Researcher: A histidine sits in a loop just ahead of a helix at this site on the ribosomal subunit interface protein from Pseudomonadota. The binder is a nanobody, numbered sequentially along its chain rather than by an antibody scheme.

Target: MQIQLNTDRNIHGDDRMAEIARGIVTAGLGSLAGRLTRVEVHLQDVNGHKGGPDDIRCAMEARPEGLQPLSVTETAASVEAALKGATAKLRRVLESTFGKHDTRHPH

Starting nanobody: QVQLQESGGGLVQPGGSLTLSCAASGYTKRIFVYGWFRQAPGKENEGVAAIYVDFNATTYADSVKGRFTISRDNAKDTVYLRMNSLKPEDTAIYYCASTRRLSSKRSDMQYWGQGTQVTVSS

A model of the two together, with the target as the first chain:
């Protein structure tokens, strides 16, 4: 699973931030990460340093093998919370998607 | 709007230790990275260590790995640099810096302290 970090101009990330994001996404997806080719992570500071609740937006686009891309978004008060929240949403969407396509999984 | 105040510099013998402190005040919401930088006479300002606040994740210059430790008190807006096994080459003015960007690069730092002198001399 390849992870690509993109940031807006105001929140400009570096290679270390990309490593941190990879760790969070990999840990949050667990074994599901092995069924993805790529996850694009987009971080945005939606208030441009002016403050407010839930100022950080994280969008993720995942590419499951043999399926259409999936996207989720999360906003939160911190970068870590936005990353973890978006990863949790992505995991839920992937679990639902793979359950529908994997007819060998009884409920 | 953010002020940084370094302390803890001084004169120390080779092999000695110092701990630098950086107290942040003002509007520190959304400071994502704190860093330590140093400038020796006749040399360029270089990054030494940085901490990504939300993650408690760190990075170090190769020249200080294993000798220096950056840390942050979660209850305070205070960042530390513990320097062990000091060498004459570590002699410099040490600066605390911070940014609202997710980067530890010097060019991304937005707020700077006044610096504290560290001298390592036999």
């Amino acid at each position: 699973m390849q992870i690509q970090l993109n940031t807006d101009r105001n929140i400009h990330g570096d290679d270390r931030m990309a490593e941190i994001a990879r760790g969070i996404v990999t840990a949050g997806l667990g074994s599901l990460a092995g069924r993805l080719t790529r996850v694009e992570v987009h971080l945005q500071d939606v208030n441009g340093h002016k403050g407010g609740p839930d100022d950080i937006r994280c969008a993720m686009e995942a590419r499951p093998e043999g399926l259409q891309p999936l996207s989720v978004t999360e906003t939160a008060a911190s970068v870590e919370a936005a990353l973890k929240g978006a990863t949790a949403k992505l995991r839920r969407v992937l679990e639902s998607t793979f359950g529908k396509h994997d007819t060998r999984h009884p409920h | 709007q953010v002020q940084l105040q370094e302390s803890g510099g001084g004169l120390v013998q080779p092999g000695g230790s110092l701990t630098l402190s950086c107290a942040a005040s003002g509007y520190t919401k959304r400071i994502f990275v704190y860093g330590w930088f140093r400038q020796a006479p006749g040399k360029e300002n270089e990054g030494v260590a940085a901490i990504y606040v939300d993650f408690n994740a760190t990075t170090y210059a190769d020249s200080v790995k294993g000798r220096f430790t950056i840390s942050r008190d979660n209850a305070k807006d205070t960042v530390y640099l513990r320097m062990n096994s000091l060498k004459p080459e570590d002699t410099a003015i040490y600066y605390c810096a911070s940014t609202r960007r997710l980067s530890s690069k010097r060019s991304d730092m937005q707020y700077w302290g006044q610096g504290t002198q560290v001298t390592v001399s036999s």

Modeller: All structures and binding effects here are computed and await experimental confirmation. That histidine is the target's H12, in the loop from N10 to D14 that meets the binder's CDR3. CDR2 lies against helical residues including M17, I20 and V79, and CDR1 reaches the target's D45 and D55. Each variant is compared with the template, the best design so far.

Researcher: What would you expect from R101->K with S103->R, both in CDR3?

Modeller: Expect weaker binding, likely. In the template, R101 rests on the target's H12 and S103 on its D14. An arginine near an aspartate sounds attractive, but it may be too long for a serine's space. The variant has no reliable pose, so either mutation could be responsible.

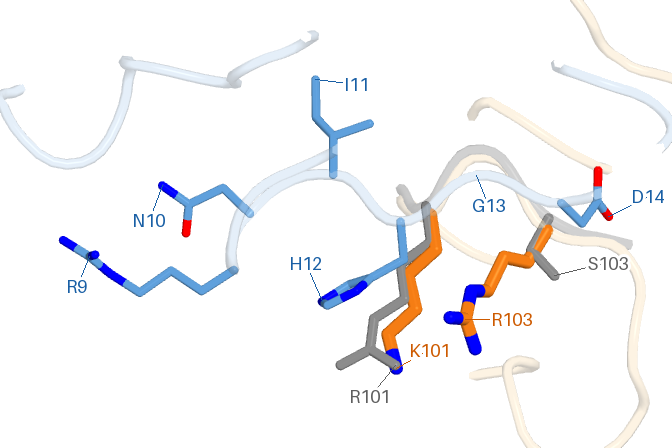
R101->K and S103->R beside target residues R9 to D14, with old side chains gray, new ones orange and the target's residues blue. The close-ups each come from a single predicted structure, whose polar contacts are dashed; only those that persist from model to model count as bonds in the text.

Researcher: Does D54->V in CDR2 push affinity up or down?

Modeller: Down, and far down, in the prediction. The binder's D54 hydrogen-bonds to the backbone of the target's V79, which a valine side chain cannot do. With the surrounding residues as they are, nothing seems to make up for that, and the model finds no convincing complex.

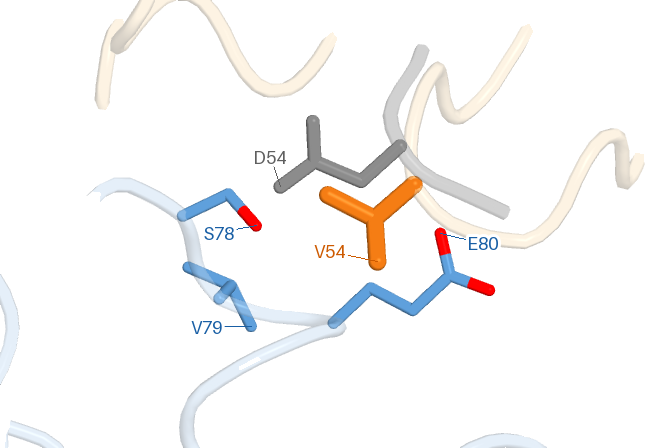
D54->V beside the target's S78, V79 and E80.

Researcher: Would R30->N with F32->W, both in CDR1, be preferred over the template?

Modeller: No, the template is predicted to bind far better. Its R30 forms salt bridges with the target's D45 and D55, while F32 lies against I11 and V79. Asparagine removes the charge and tryptophan enlarges the ring. Either could explain why the variant's placement becomes uncertain.

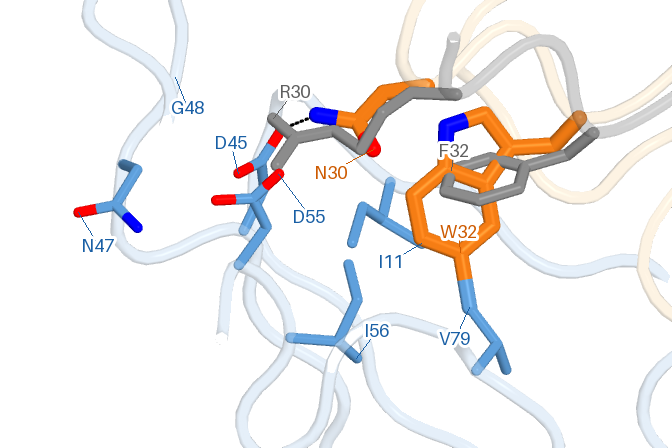
R30->N and F32->W with the target's I11, D45, D55 and V79.

Researcher: Say what L102->F with S104->D does to the interaction.

Modeller: It loosens the modelled interaction greatly, leaving no dependable pose. The binder's L102 nestles among the target's I11, M17 and V79, and its backbone bonds to that of I11, H12 and D14. S104 also hydrogen-bonds to D14. A rigid ring may not fit the leucine's space, and a new aspartate could repel D14.

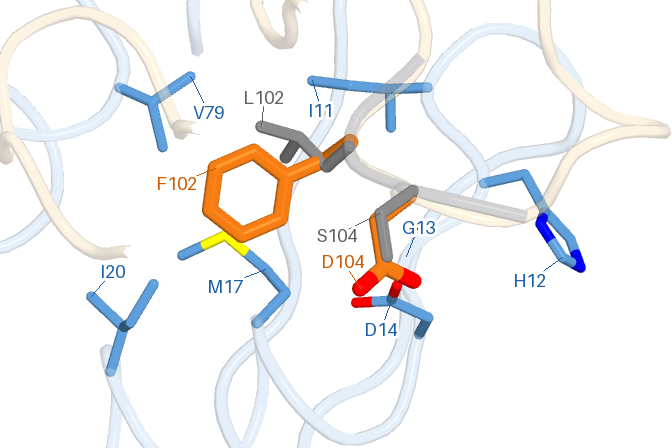
L102->F and S104->D, laid onto the template's pose, with the target's I11, D14, M17 and V79.

Researcher: What should I expect from R30->T in CDR1 with D108->Q in CDR3?

Modeller: Expect much weaker binding. Threonine cannot keep R30's salt bridges to the target's D45 and D55. Glutamine is longer than D108 and uncharged, which may disturb that residue's hydrogen bond to the target's H12. No clear arrangement emerges to separate these effects.

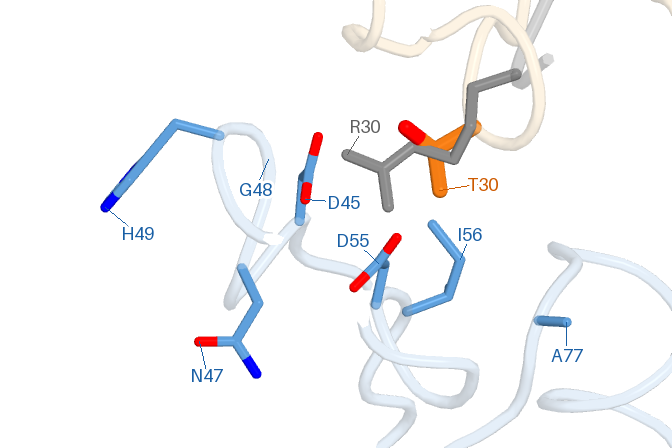
R30->T near the target's D45, G48 and D55.

Researcher: Which way does affinity move with F55->I and R101->Q?

Modeller: Neither direction, the prediction suggests. The binder's F55 covers the target's M17, I20, I24, V79, E80 and L83. Isoleucine gives up I24 and L83 but keeps the rest, and Q101 still leans on H12. Elsewhere, the binder's Y52 gains contact with M17, D54 touches S78 and S103 hydrogen-bonds to D14, perhaps compensating. Neither the ring at 55 nor the charge at 101 appears essential, but the template stays.

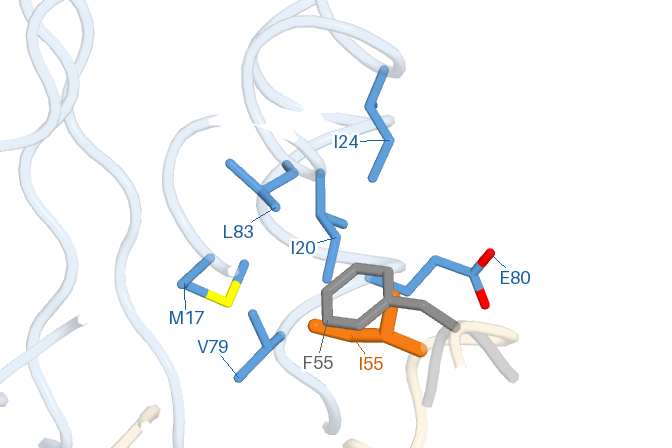
F55->I against the target's M17, I20, I24, V79, E80 and L83.

Researcher: Would you prefer K29->R with R30->K, both in CDR1, to the template?

Modeller: Yes, it is predicted to bind better. K29 paired with the target's D55, whereas R29 pairs with D45. K30 loses the arginine's salt bridges and only grazes the target's D54 and S78. Meanwhile the binder's R100 reaches D45, its own D54 meets E80, and R101 meets I11, although F32 leaves I11 and L102 loses its backbone bond to H12.

The gain may come from this wider resettling, with positive charge still facing the acidic patch, so neither mutation gets sole credit. Both carry forward into the new template.

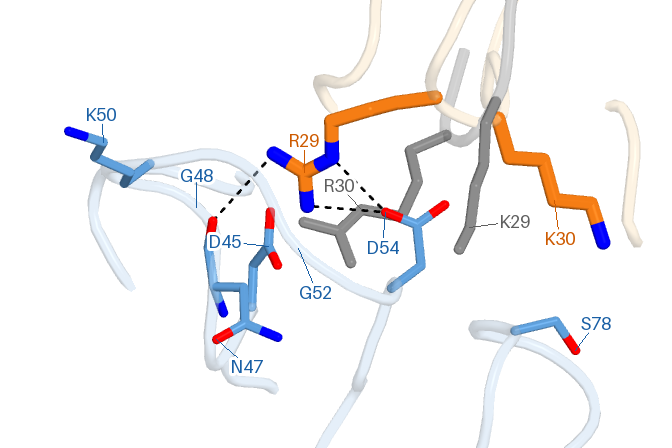
K29->R and R30->K near the target's D45, G48, D54 and S78.

Researcher: Tell me how A57->L with L102->N affects the interaction.

Modeller: It loosens it sharply in the model, which cannot settle on a pose. The binder's small A57 touches the target's I20, where leucine may crowd the helix. Asparagine at 102 would put a polar amide among the nonpolar I11, M17 and V79, a plausible cost even if the backbone bonds survived.

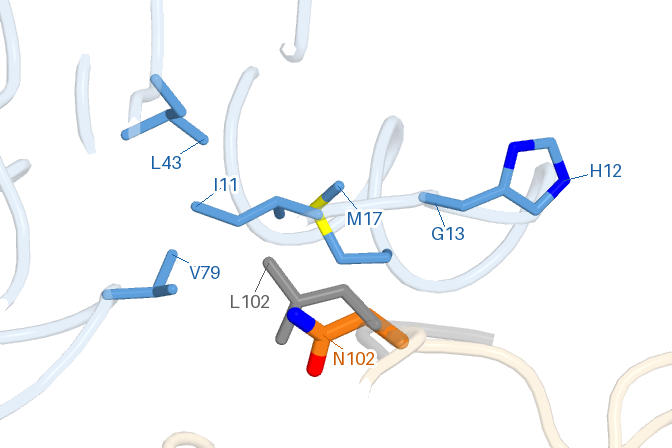
L102->N among the target's I11, M17, L43 and V79.

Researcher: What do you expect if F32->L and Y52->W are applied?

Modeller: Probably much weaker binding. In this template, F32 contacts the target's I56 and V79, while Y52 hydrogen-bonds to D14 and lies along R16 and I20. Leucine offers less surface, and tryptophan is bulkier and lacks the hydroxyl. These are only possible causes, since the variant cannot be placed with confidence.

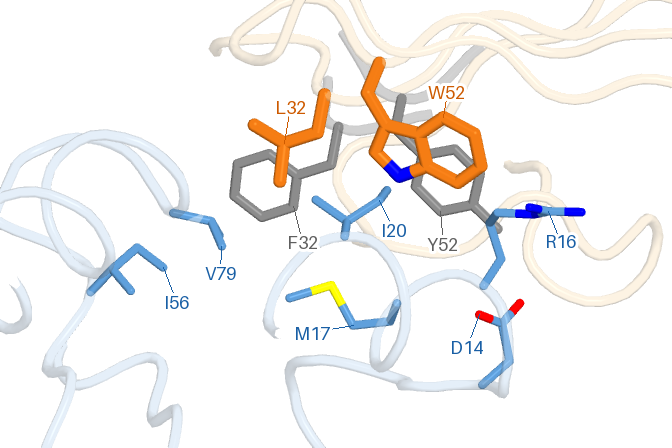
F32->L and Y52->W with the target's D14, R16, I20, I56 and V79.

Researcher: I'd like your opinion on whether F55->Y with D108->F raises or lowers affinity.

Modeller: It lowers the computed affinity a great deal, and the pose is unresolved. Tyrosine adds a hydroxyl where F55 meets a largely nonpolar patch, including the target's I24 and L83. Phenylalanine at 108 adds bulk and cannot keep the aspartate's hydrogen bond to the target's H12.

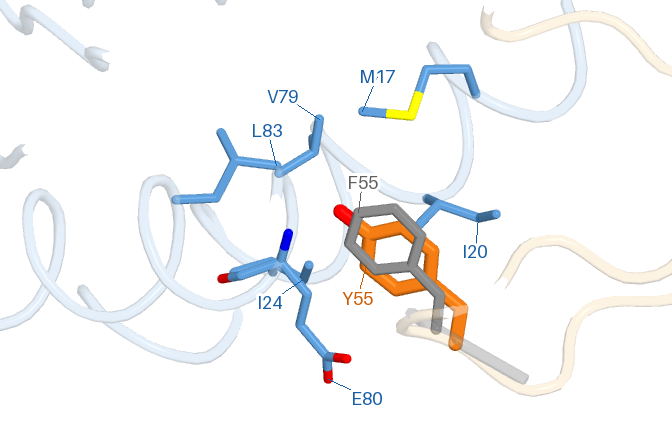
F55->Y facing the target's M17, I20, I24 and L83.

Researcher: Would A57->I with R101->K engage the target better than the template?

Modeller: No, the template is predicted to bind much better. A branched isoleucine may not fit where A57 meets the target's I20. Lysine keeps R101's charge but lacks its flat end group for resting against I11 and H12. Without a trustworthy pose, I cannot tell which matters.

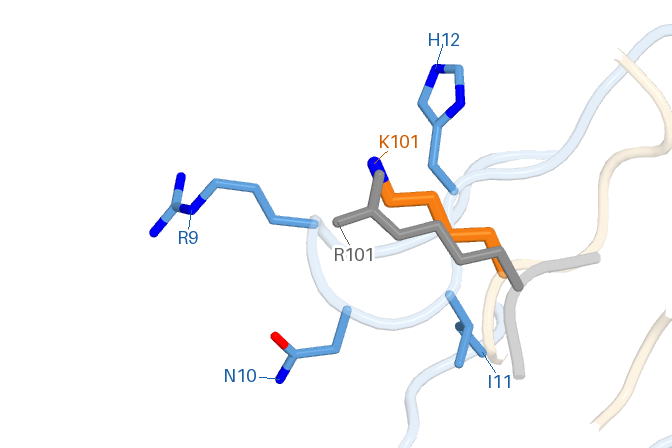
R101->K beside the target's R9, N10, I11 and H12.

Researcher: Say what Y52->H with S104->N does to binding.

Modeller: It loosens the predicted interaction. The binder's H52 keeps the hydrogen bond to the target's D14 and the contact with R16, but no longer reaches I20. N104 keeps its backbone bond to D14 and packs against it. The binder's K30 gains a salt bridge to D45, a bond to G48 and contact with D55, while R100 leaves D45, D54 leaves E80 and R101 leaves I11. Lost nonpolar contact may outweigh the gains.

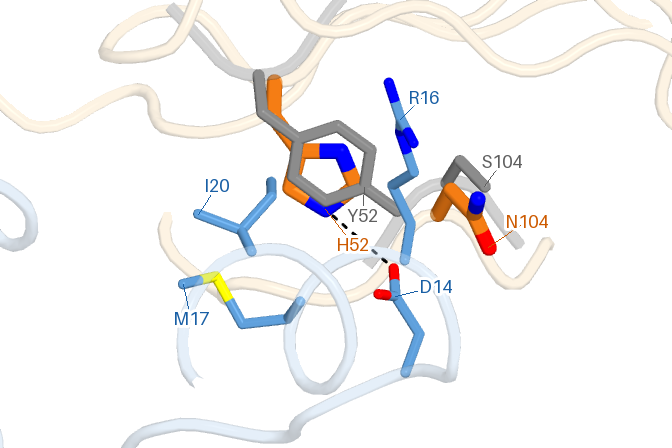
Y52->H and S104->N with the target's D14, R16, M17 and I20.

Researcher: What would you expect of F55->Y paired with R101->P?

Modeller: Expect far weaker binding, with no well-defined complex. Tyrosine again brings a hydroxyl to the target's nonpolar helical patch. Proline removes R101's reach toward I11 and H12, and could distort the backbone next to the binder's L102. Tyrosine has fared badly with both partners, which is suggestive but does not isolate it.

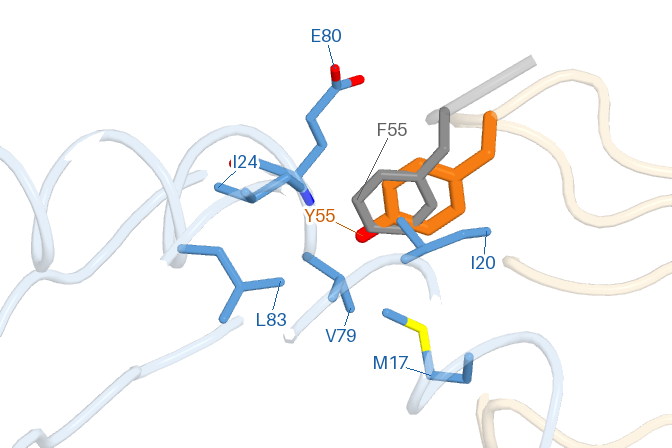
F55->Y with the target's I20, I24, V79, E80 and L83.

Researcher: Do D54->K and F55->G together send affinity up or down?

Modeller: Steeply down, by the prediction. The binder's D54 bonds to the target's V79 backbone and touches E80. Lysine might pair with E80, but glycine removes all the side-chain packing F55 supplies across the helices. That may leave CDR2 with too little to hold, and no firm pose is found.

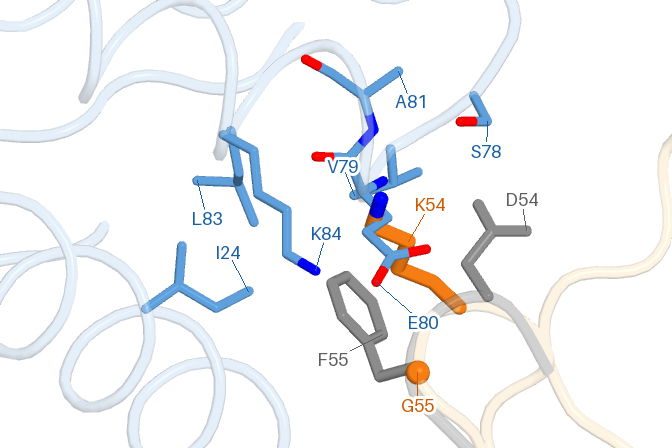
D54->K and F55->G, laid onto the template's pose, near the target's I24, V79, E80 and L83.

Researcher: Would D54->V alone be preferred now that the template carries R29 and K30?

Modeller: No, the template is again predicted to bind far better, and the variant's position is uncertain. The binder still forfeits its side-chain bond to the target's V79 backbone. The CDR1 mutations evidently do not help valine fit here, with F55 next door.

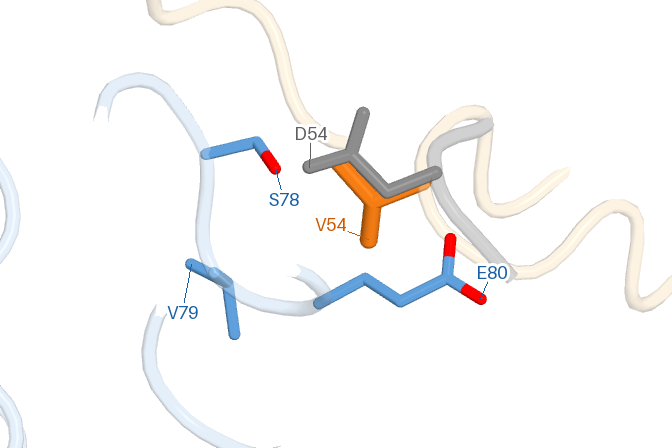
D54->V next to the target's S78, V79 and E80.

Researcher: Describe what R29->S with F32->L does to the interaction.

Modeller: It greatly loosens the computed interaction, and no pose stands out. Serine cannot make R29's salt bridge with the target's D45, and leucine may cover I56 and V79 less well than F32. Every replacement of F32 so far has scored poorly, though always alongside another mutation.

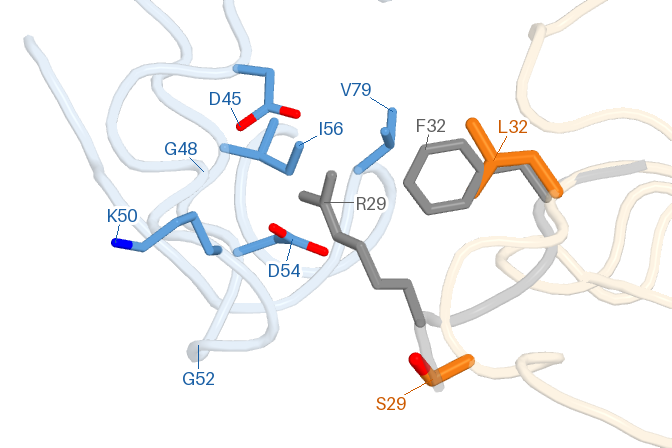
R29->S and F32->L near the target's D45, I56 and V79.

Researcher: What should I expect from Y52->Q by itself?

Modeller: Expect much weaker binding. Glutamine can hydrogen-bond, but lacks the ring that Y52 lays against the target's R16 and I20 while reaching D14. The model loses any credible pose from this mutation alone. Considering the histidine and tryptophan variants too, I infer that tyrosine's particular shape and hydroxyl suit this spot.

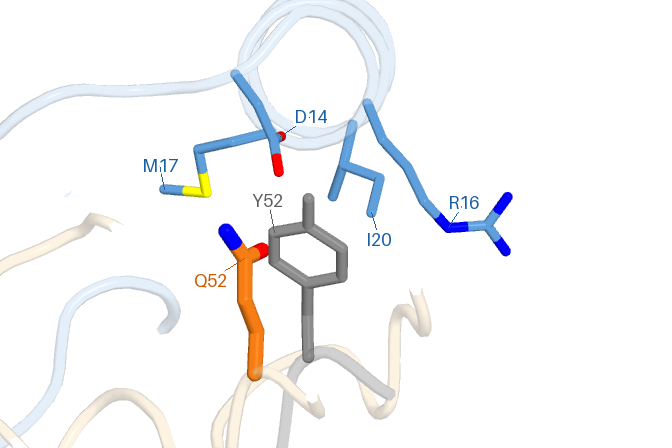
Y52->Q beside the target's D14, R16, M17 and I20.

Researcher: In your view, does R101->H push affinity up or down?

Modeller: Up, in the prediction. The binder's H101 keeps the packing on the target's I11 and H12 and adds a hydrogen bond to H12's backbone. Next door, L102 trades its backbone bond with I11 for one with H12. A compact ring that both packs and hydrogen-bonds seems to suit this loop. The mutation is isolated here, so it earns the credit and joins the template.

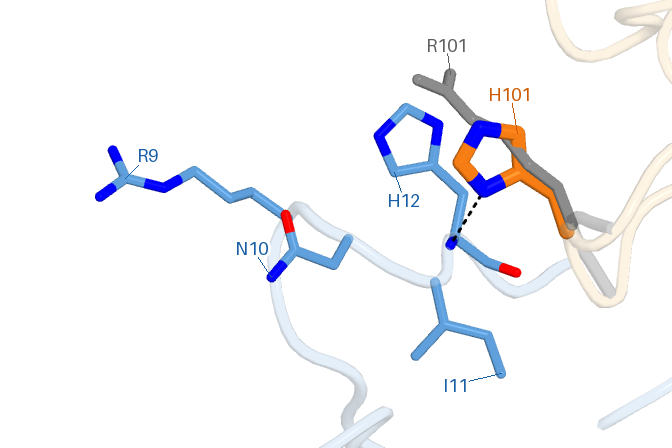
R101->H against the target's R9, N10, I11 and H12.

Researcher: Would D54->V with F55->M be preferred over this template?

Modeller: Yes, it is predicted to bind better and becomes the template. The binder's V54 gives up the aspartate's bonds to the backbone of the target's V79 and E80, but packs on M17, I20, V79 and E80, much of F55's former territory. M55 covers I24 and E80, and its backbone bonds to E80. The binder's K30 takes over the D45 salt bridge from R29 and R100 and bonds to the backbone of the target's G48.

Valine alone fared badly twice, so flexible methionine may make room that phenylalanine denied it. That is an inference: methionine has no variant of its own, and H101 is now present too.

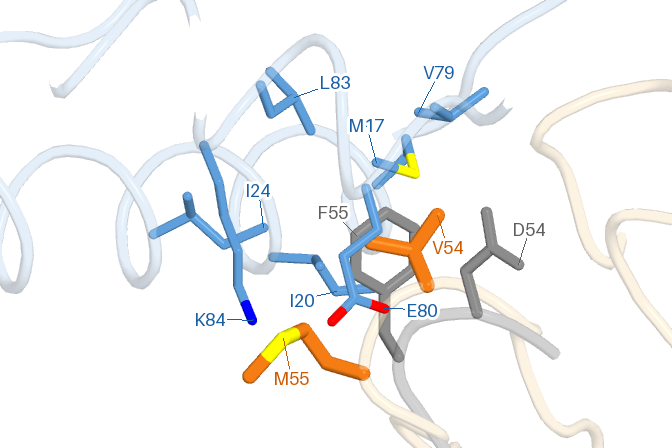
D54->V and F55->M against the target's M17, I20, I24, V79 and E80.

Researcher: Which design is best overall?

Modeller: This one, carrying K29->R, R30->K, D54->V, F55->M and R101->H. It is predicted to bind far better than the start, with a confidently modelled interface.

Final nanobody: QVQLQESGGGLVQPGGSLTLSCAASGYTRKIFVYGWFRQAPGKENEGVAAIYVVMNATTYADSVKGRFTISRDNAKDTVYLRMNSLKPEDTAIYYCASTRHLSSKRSDMQYWGQGTQVTVSS

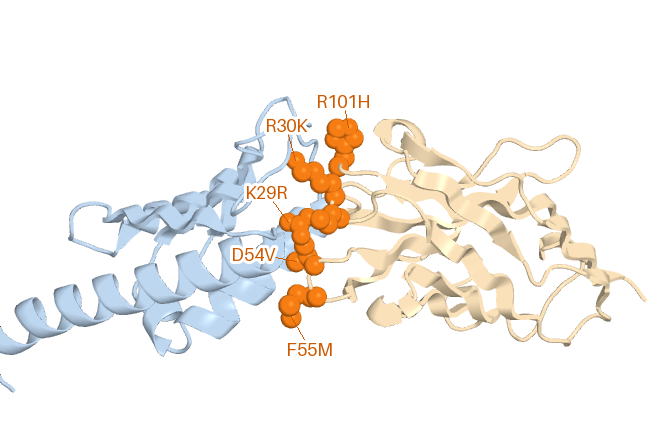
The whole final complex, with the target pale blue, the binder pale orange and side chains that differ from the start as orange spheres.

Researcher: What does this target want from a binder?

Modeller: The predictions favor nonpolar cover for its M17, I20, I24 and V79, supplied by the binder's V54 and M55 as a pair, with F32, L102 and a small A57. They favor tyrosine at 52, spanning the target's D14, R16 and I20. The H12 loop suits histidine at 101, backbone bonds from 102, serines at 103 and 104, and aspartate at 108. The target's D45 wants a positive charge nearby, here the binder's K30.

They argue against glutamine at 52, and against valine at 54 beside an unchanged F55. Less certainly, since these mutations came in pairs, avoid removing CDR1's positive charges, replacing F32, enlarging 57, putting tyrosine or glycine at 55, or making 102 polar or aromatic.